User: How can a helical binder grip a site where oily side chains lie among acidic and basic ones? The target is a YolD-like family protein from Parolsenella, and the binder is an 83-residue minibinder.

Target: MPFSALNGYYDLVREQERTAEPRHAMTEERAERISRMLARLRKGDVISVVHYAHSAYVTTSGVVRQVDATFRTLELAGRGAAPGPRILFEDIWELDWQR

Starting binder: DDDDEDKVFKIMARFLQRMMRDLEAELEKRGGSKKARKLKKKLRRLIKKLRRLKRRDPKKFRRKFLKLFREFRKLRREVKKAQ

Advisor: It must cover the oily surface while accommodating the charges nearby. All structures and binding effects here are computed, not measured. The binder's first helix lies across target Met26, Ile34, Leu38 and Phe89, while its third meets target Glu28.

User: Do Arg14Phe and Met19Gln, both in the first helix, make the association less stable?

Advisor: Yes, far less stable in the prediction. Binder Arg14 pairs with target Glu90 and rests against Arg72, while binder Met19 touches target Met26. The candidate has no reliable pose, and the mutations' effects cannot be separated.

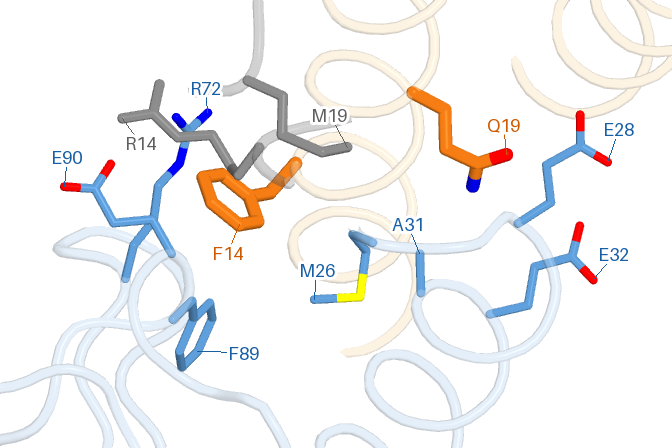
Arg14Phe and Met19Gln near target Met26, Arg72 and Glu90, with old side chains gray, new ones orange and target residues blue. Each close-up shows one of several predicted models, with close polar atoms joined by dashes; only those that persist from model to model count as bonds in the text.

User: Consider Met12Arg, in the same helix. Does it raise, lower or preserve binding?

Advisor: It sharply lowers predicted binding. Binder Met12 lies against target Ala31 and Glu32. Charge may be hard to accommodate there in this particular design, but no dependable pose shows why.

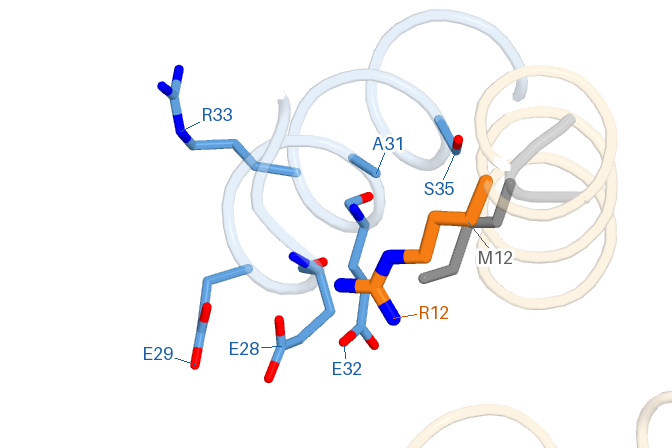
Met12Arg, laid onto the earlier pose, near target Ala31, Glu32 and Ser35.

User: Might a candidate with Phe69Gln and Arg73Asn bind more poorly?

Advisor: Yes, much poorer binding is expected. On the third helix, binder Phe69 covers target Thr27, Glu28 and Ala31, and binder Arg73 pairs with that glutamate. Losing both ring and charge may loosen this helix, though the new pose is uncertain.

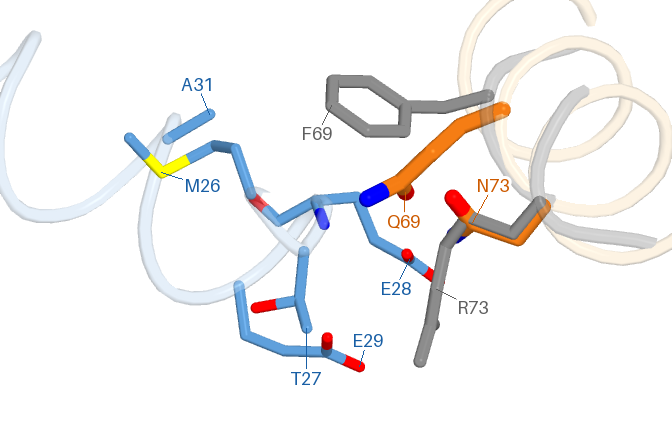
Phe69Gln and Arg73Asn, laid onto the earlier pose, near target Thr27, Glu28 and Ala31.

User: Suppose Phe15Trp is introduced. What happens to binding?

Advisor: It probably weakens greatly. Binder Phe15 nestles among target Met26, Ala31, Ile34, Phe89 and Glu90. Tryptophan may be too bulky for this mostly oily pocket, but there is no trustworthy pose to confirm that.

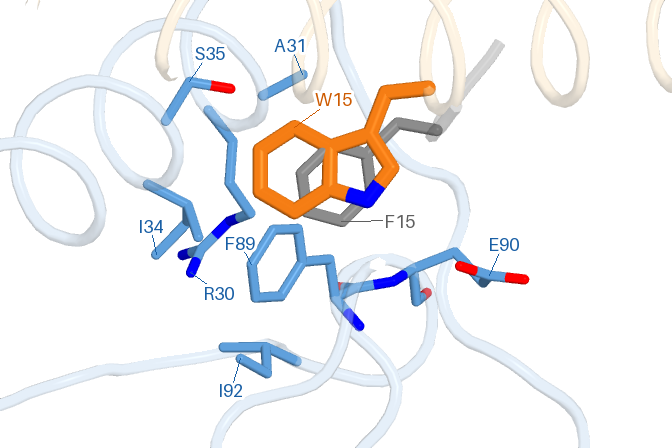
Phe15Trp near target Ala31, Ile34, Phe89 and Glu90.

User: Does Arg14Tyr make the association less stable?

Advisor: No, it is predicted to become more stable. Tyrosine gives up the salt bridge to target Glu90, still leans on Arg72, and hydrogen-bonds to the Thr70 backbone. Removing a positive charge beside target Arg72 may help, although the whole pose also shifts. This becomes the best design so far.

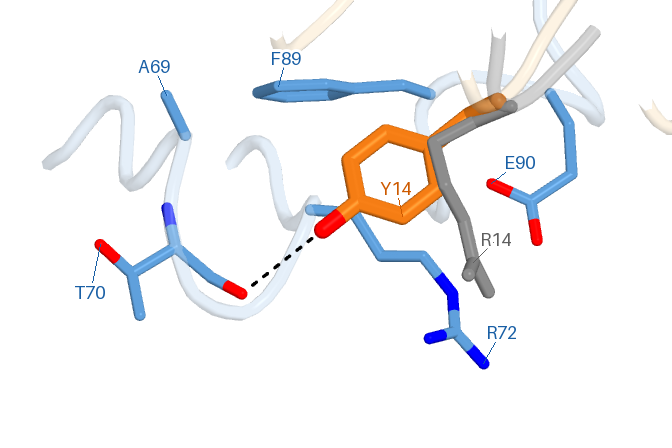
Arg14Tyr near target Thr70, Arg72 and Glu90.

User: Consider Val8Thr with Phe69Asp. Is binding raised, lowered or preserved?

Advisor: Greatly lowered, by prediction. Binder position 8 moves from target Arg36 to Ala39, position 69 loses target Glu28, and binder Met12 loses its packing. Aspartate may be repelled by that glutamate, but threonine could also contribute.

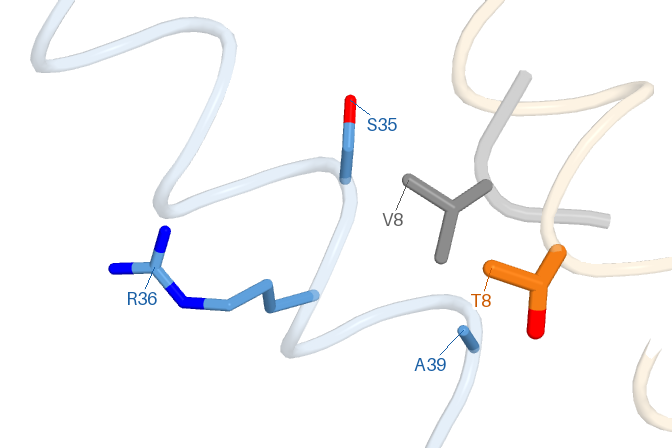
Val8Thr near target Ser35, Arg36 and Ala39.

User: Might Lys10Tyr with Tyr14Ala bind more poorly?

Advisor: No, it should bind better. Binder Ala14 loses the hydrogen bond to target Thr70 but touches Phe89 as well as Arg72. Binder Tyr10 grazes target Ala69 and Arg72, where lysine has no steady contact. Binder Gln17 and Arg55 gain hydrogen bonds, and Arg18 regains its salt bridge to target Glu90. A smaller side chain may let the helix settle, though neither mutation is tested alone. Both carry forward in the best design so far.

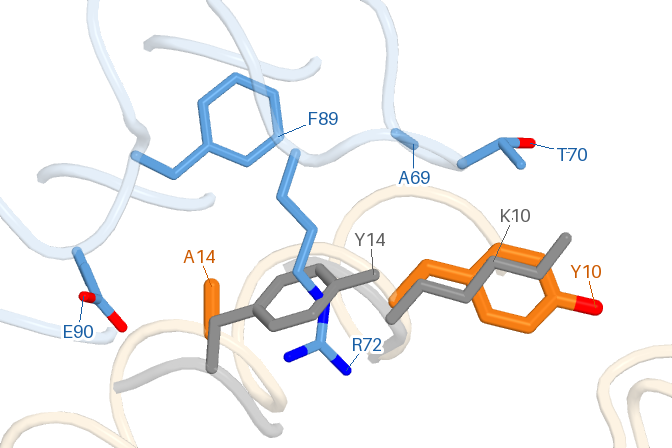
Tyr14Ala and Lys10Tyr near target Ala69, Arg72 and Phe89.

User: Suppose Asp57Gln goes into a binder loop. What happens?

Advisor: Probably little change in binding. Neither side chain steadily touches the target, although binder Asp4 loses its salt bridge to target Arg42. The mutation is not kept.

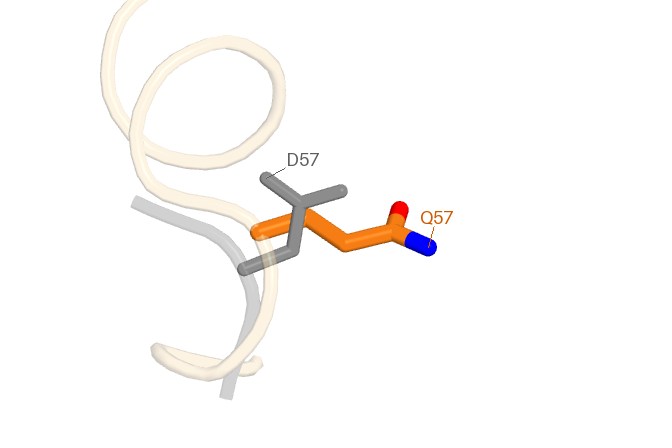
Asp57Gln, with no target residue close enough to draw.

User: Does Arg76Lys, on the third helix, destabilize the association?

Advisor: No, computed stability is about the same. Arginine pairs with target Glu28, whereas lysine only brushes it. Binder Arg73 also pairs with that glutamate, perhaps making this bridge dispensable. Arg76 stays.

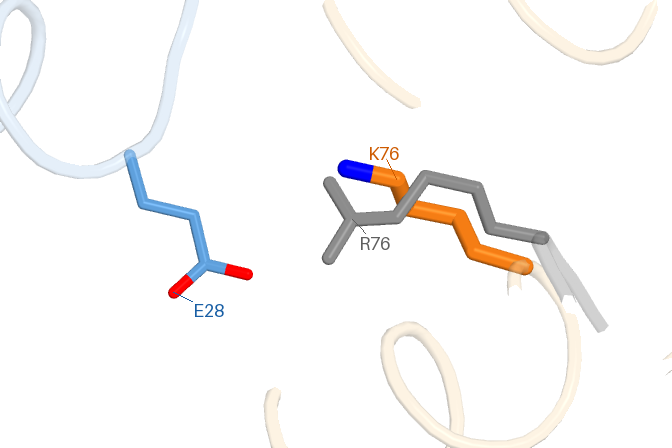
Arg76Lys beside target Glu28.

User: Consider Ala13Ser. Does it raise, lower or preserve binding?

Advisor: It preserves predicted binding. Alanine skims target Arg72, and serine hydrogen-bonds to it, perhaps merely replacing a bond to water. The binder's Asp4 salt bridge also disappears. Ala13 stays.

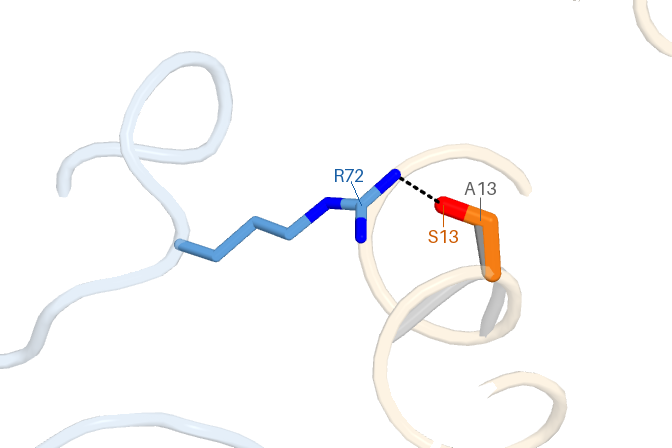
Ala13Ser beside target Arg72.

User: Might the Glu5Asp candidate bind more poorly?

Advisor: No, binding should be similar. The shorter acid hardly reaches target Arg36, so glutamate's salt bridge near the start of the helix seems to add little. Glu5 remains.

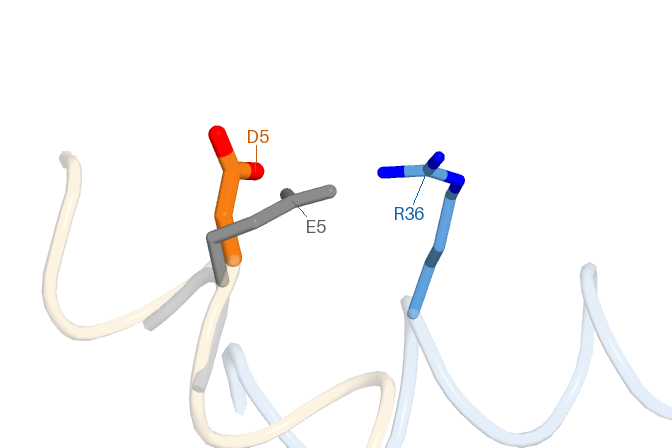
Glu5Asp beside target Arg36.

User: Suppose Asp22Leu is introduced. How does binding respond?

Advisor: It probably weakens. Leucine packs against target Arg23, which aspartate only grazes, but binder Asp4 loses target Arg42 and binder Met12 loses target Ala31. An acid may suit the neighboring arginine better.

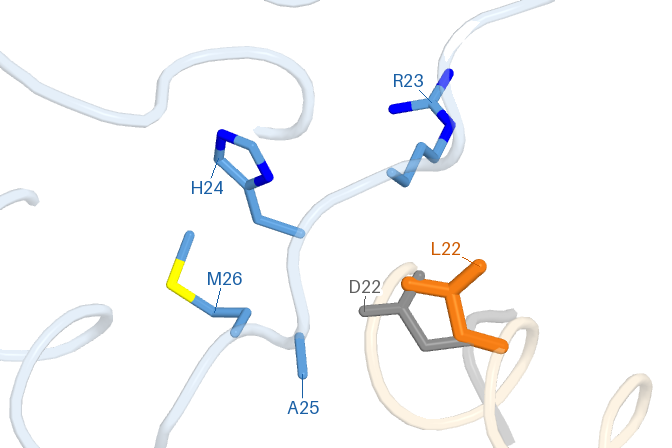
Asp22Leu near target Arg23, Ala25 and Met26.

User: Does Arg55Lys, in the binder loop, make the association less stable?

Advisor: No, modelled stability is about the same. The hydrogen bond moves from the backbone of target Ala69 to that of Thr70, and a positive charge remains near target Arg72. Either donor seems adequate, and Arg55 is retained.

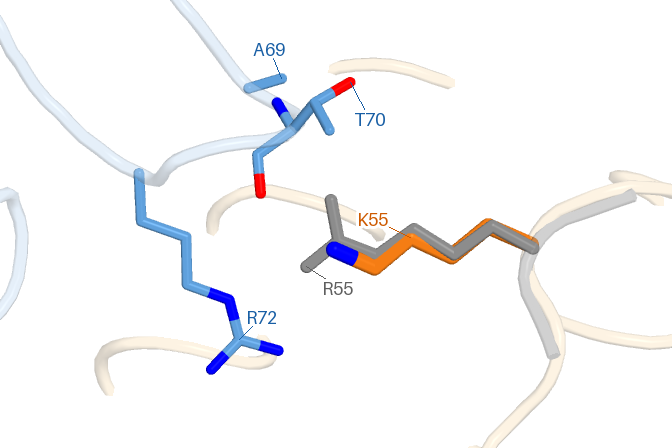
Arg55Lys near target Ala69, Thr70 and Arg72.

User: Consider Asp4Glu with Glu28Lys, both on the binder. Is binding raised, lowered or preserved?

Advisor: Preserved, according to the prediction. Position 4 trades its salt bridge with target Arg42 for packing against Ala39 and Arg40. Binder position 28 has no steady target contact with either charge. Neither mutation is adopted.

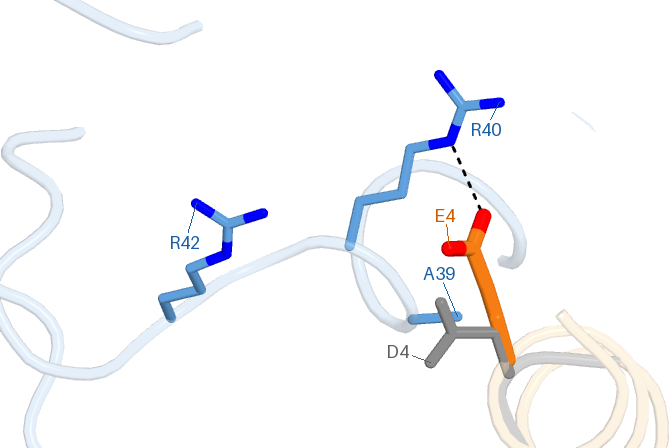
Asp4Glu near target Ala39, Arg40 and Arg42.

User: Might Met19Gln alone bind more poorly?

Advisor: Yes, poorer binding is expected. Methionine packs against target Met26, while glutamine only skims it and its neighbors. Binder Met12 also loses some packing. A polar amide probably covers this oily spot less well.

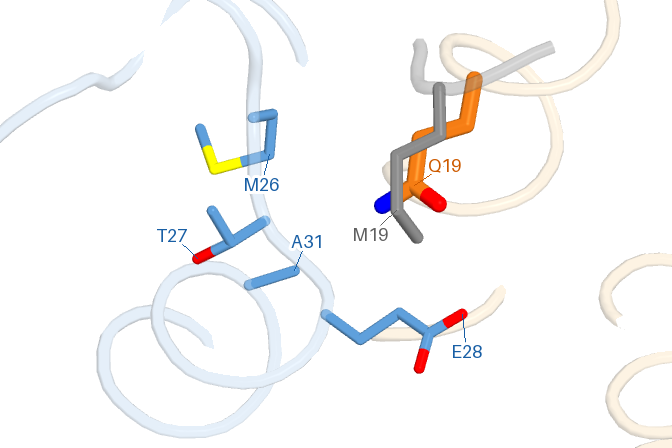
Met19Gln near target Met26, Thr27, Glu28 and Ala31.

User: Suppose Asp22Glu and Lys40Leu enter the binder together. What happens?

Advisor: Binding probably weakens greatly. Binder Glu22 reaches the backbone of target Met26, while position 40, on the second helix, stays out of steady contact. Binder Ala14, Gln17 and Arg18 lose interactions with target Phe89, Arg72 and Glu90, respectively, and binder Arg51 approaches the like-charged Arg72. These changes may explain the drop, but not which mutation causes it.

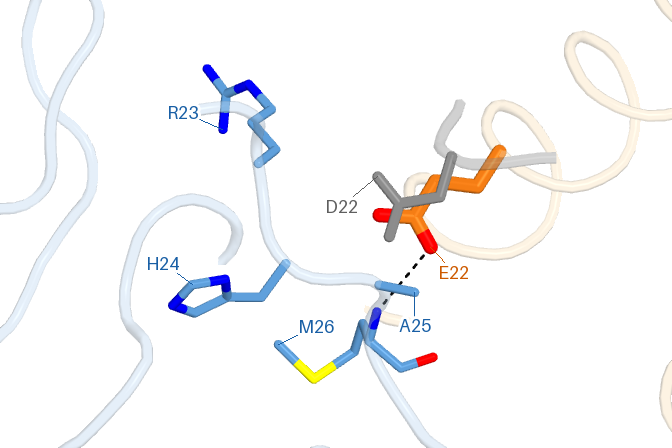
Asp22Glu near target Arg23, Ala25 and Met26.

User: Does Met19Phe make the association less stable?

Advisor: No, predicted stability is about the same. The ring keeps target Met26 and adds Thr27, Glu28 and Ala31. Given the glutamine result, oily character seems to matter more here than extra contact. Met19 stays.

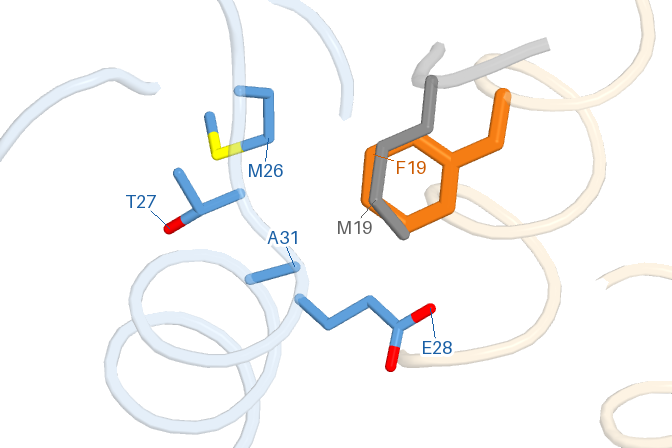
Met19Phe near target Met26, Thr27, Glu28 and Ala31.

User: Consider Met12Arg with Asp22Glu. Does the pair raise, lower or preserve binding?

Advisor: It preserves computed binding. Binder Arg12 gives up packing on target Ala31, Glu32 and Ser35 and sits near the like-charged Arg36. Binder Glu22 touches target Ala25 and hydrogen-bonds to the Met26 backbone. That might compensate, but the contacts do not explain why Met12Arg is tolerated here and not in the starting design. Neither mutation is kept.

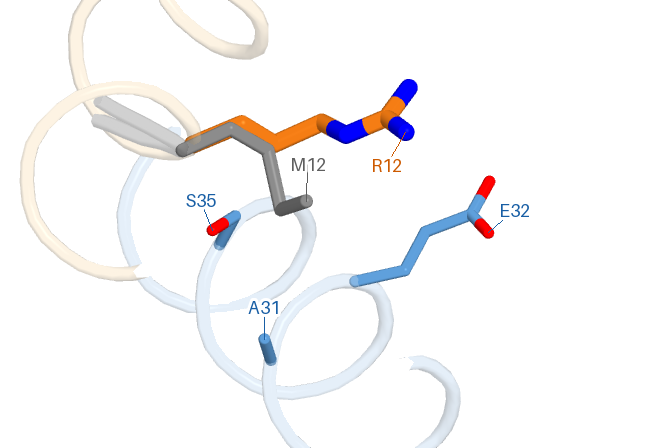
Met12Arg near target Ala31, Glu32 and Ser35.

User: Might Ile11Val with Arg18Tyr bind more poorly?

Advisor: Yes, far poorer binding is expected. Valine keeps target Ser35, Leu38 and Phe89 but loses Ala39. Tyrosine still touches target Arg23 and Glu90 and adds Met26, but cannot form arginine's salt bridge to Glu90. Either loss could matter.

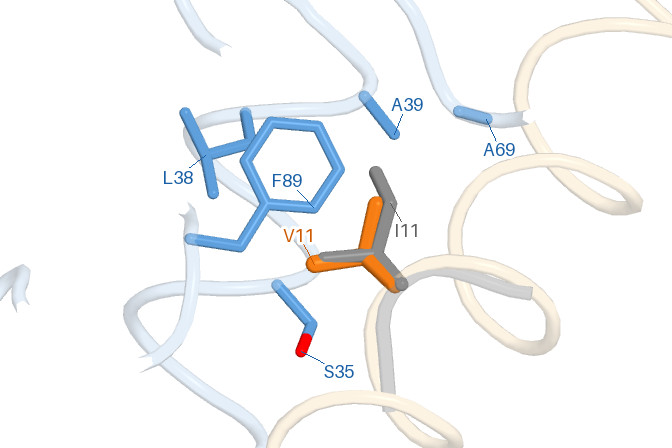
Ile11Val near target Ser35, Leu38, Ala39 and Phe89.

User: Which design is best overall, and what does this target want?

Advisor: The best carries Lys10Tyr and Arg14Ala, the latter reached through tyrosine. It is predicted to bind far better than the start, with a confidently modelled interface.

Final binder: DDDDEDKVFYIMAAFLQRMMRDLEAELEKRGGSKKARKLKKKLRRLIKKLRRLKRRDPKKFRRKFLKLFREFRKLRREVKKAQ

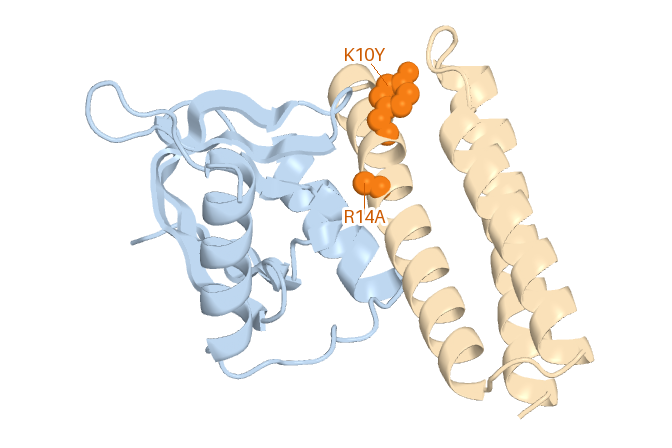
The final complex, with the target pale blue, the binder pale orange and side chains that differ from the start as orange spheres.

The predictions favor an oily face on the binder's first helix: Ile11 against target Leu38 and Phe89, Phe15 in the pocket by target Ile34, and methionine or phenylalanine at 19 over target Met26. Binder Met12 adds packing, though the need for it depends on context. Beside target Arg72, they favor uncharged alanine at binder position 14, together with Tyr10.

They also favor keeping binder Arg18 for target Glu90, and binder Phe69 and Arg73 for target Glu28, although that evidence, as for Ile11, comes from paired mutations. The salt bridges from binder positions 4, 5 and 76 appear individually dispensable. The changes to avoid are tryptophan at 15, glutamine at 19, leucine at 22 and, less certainly, polar replacements for Phe69.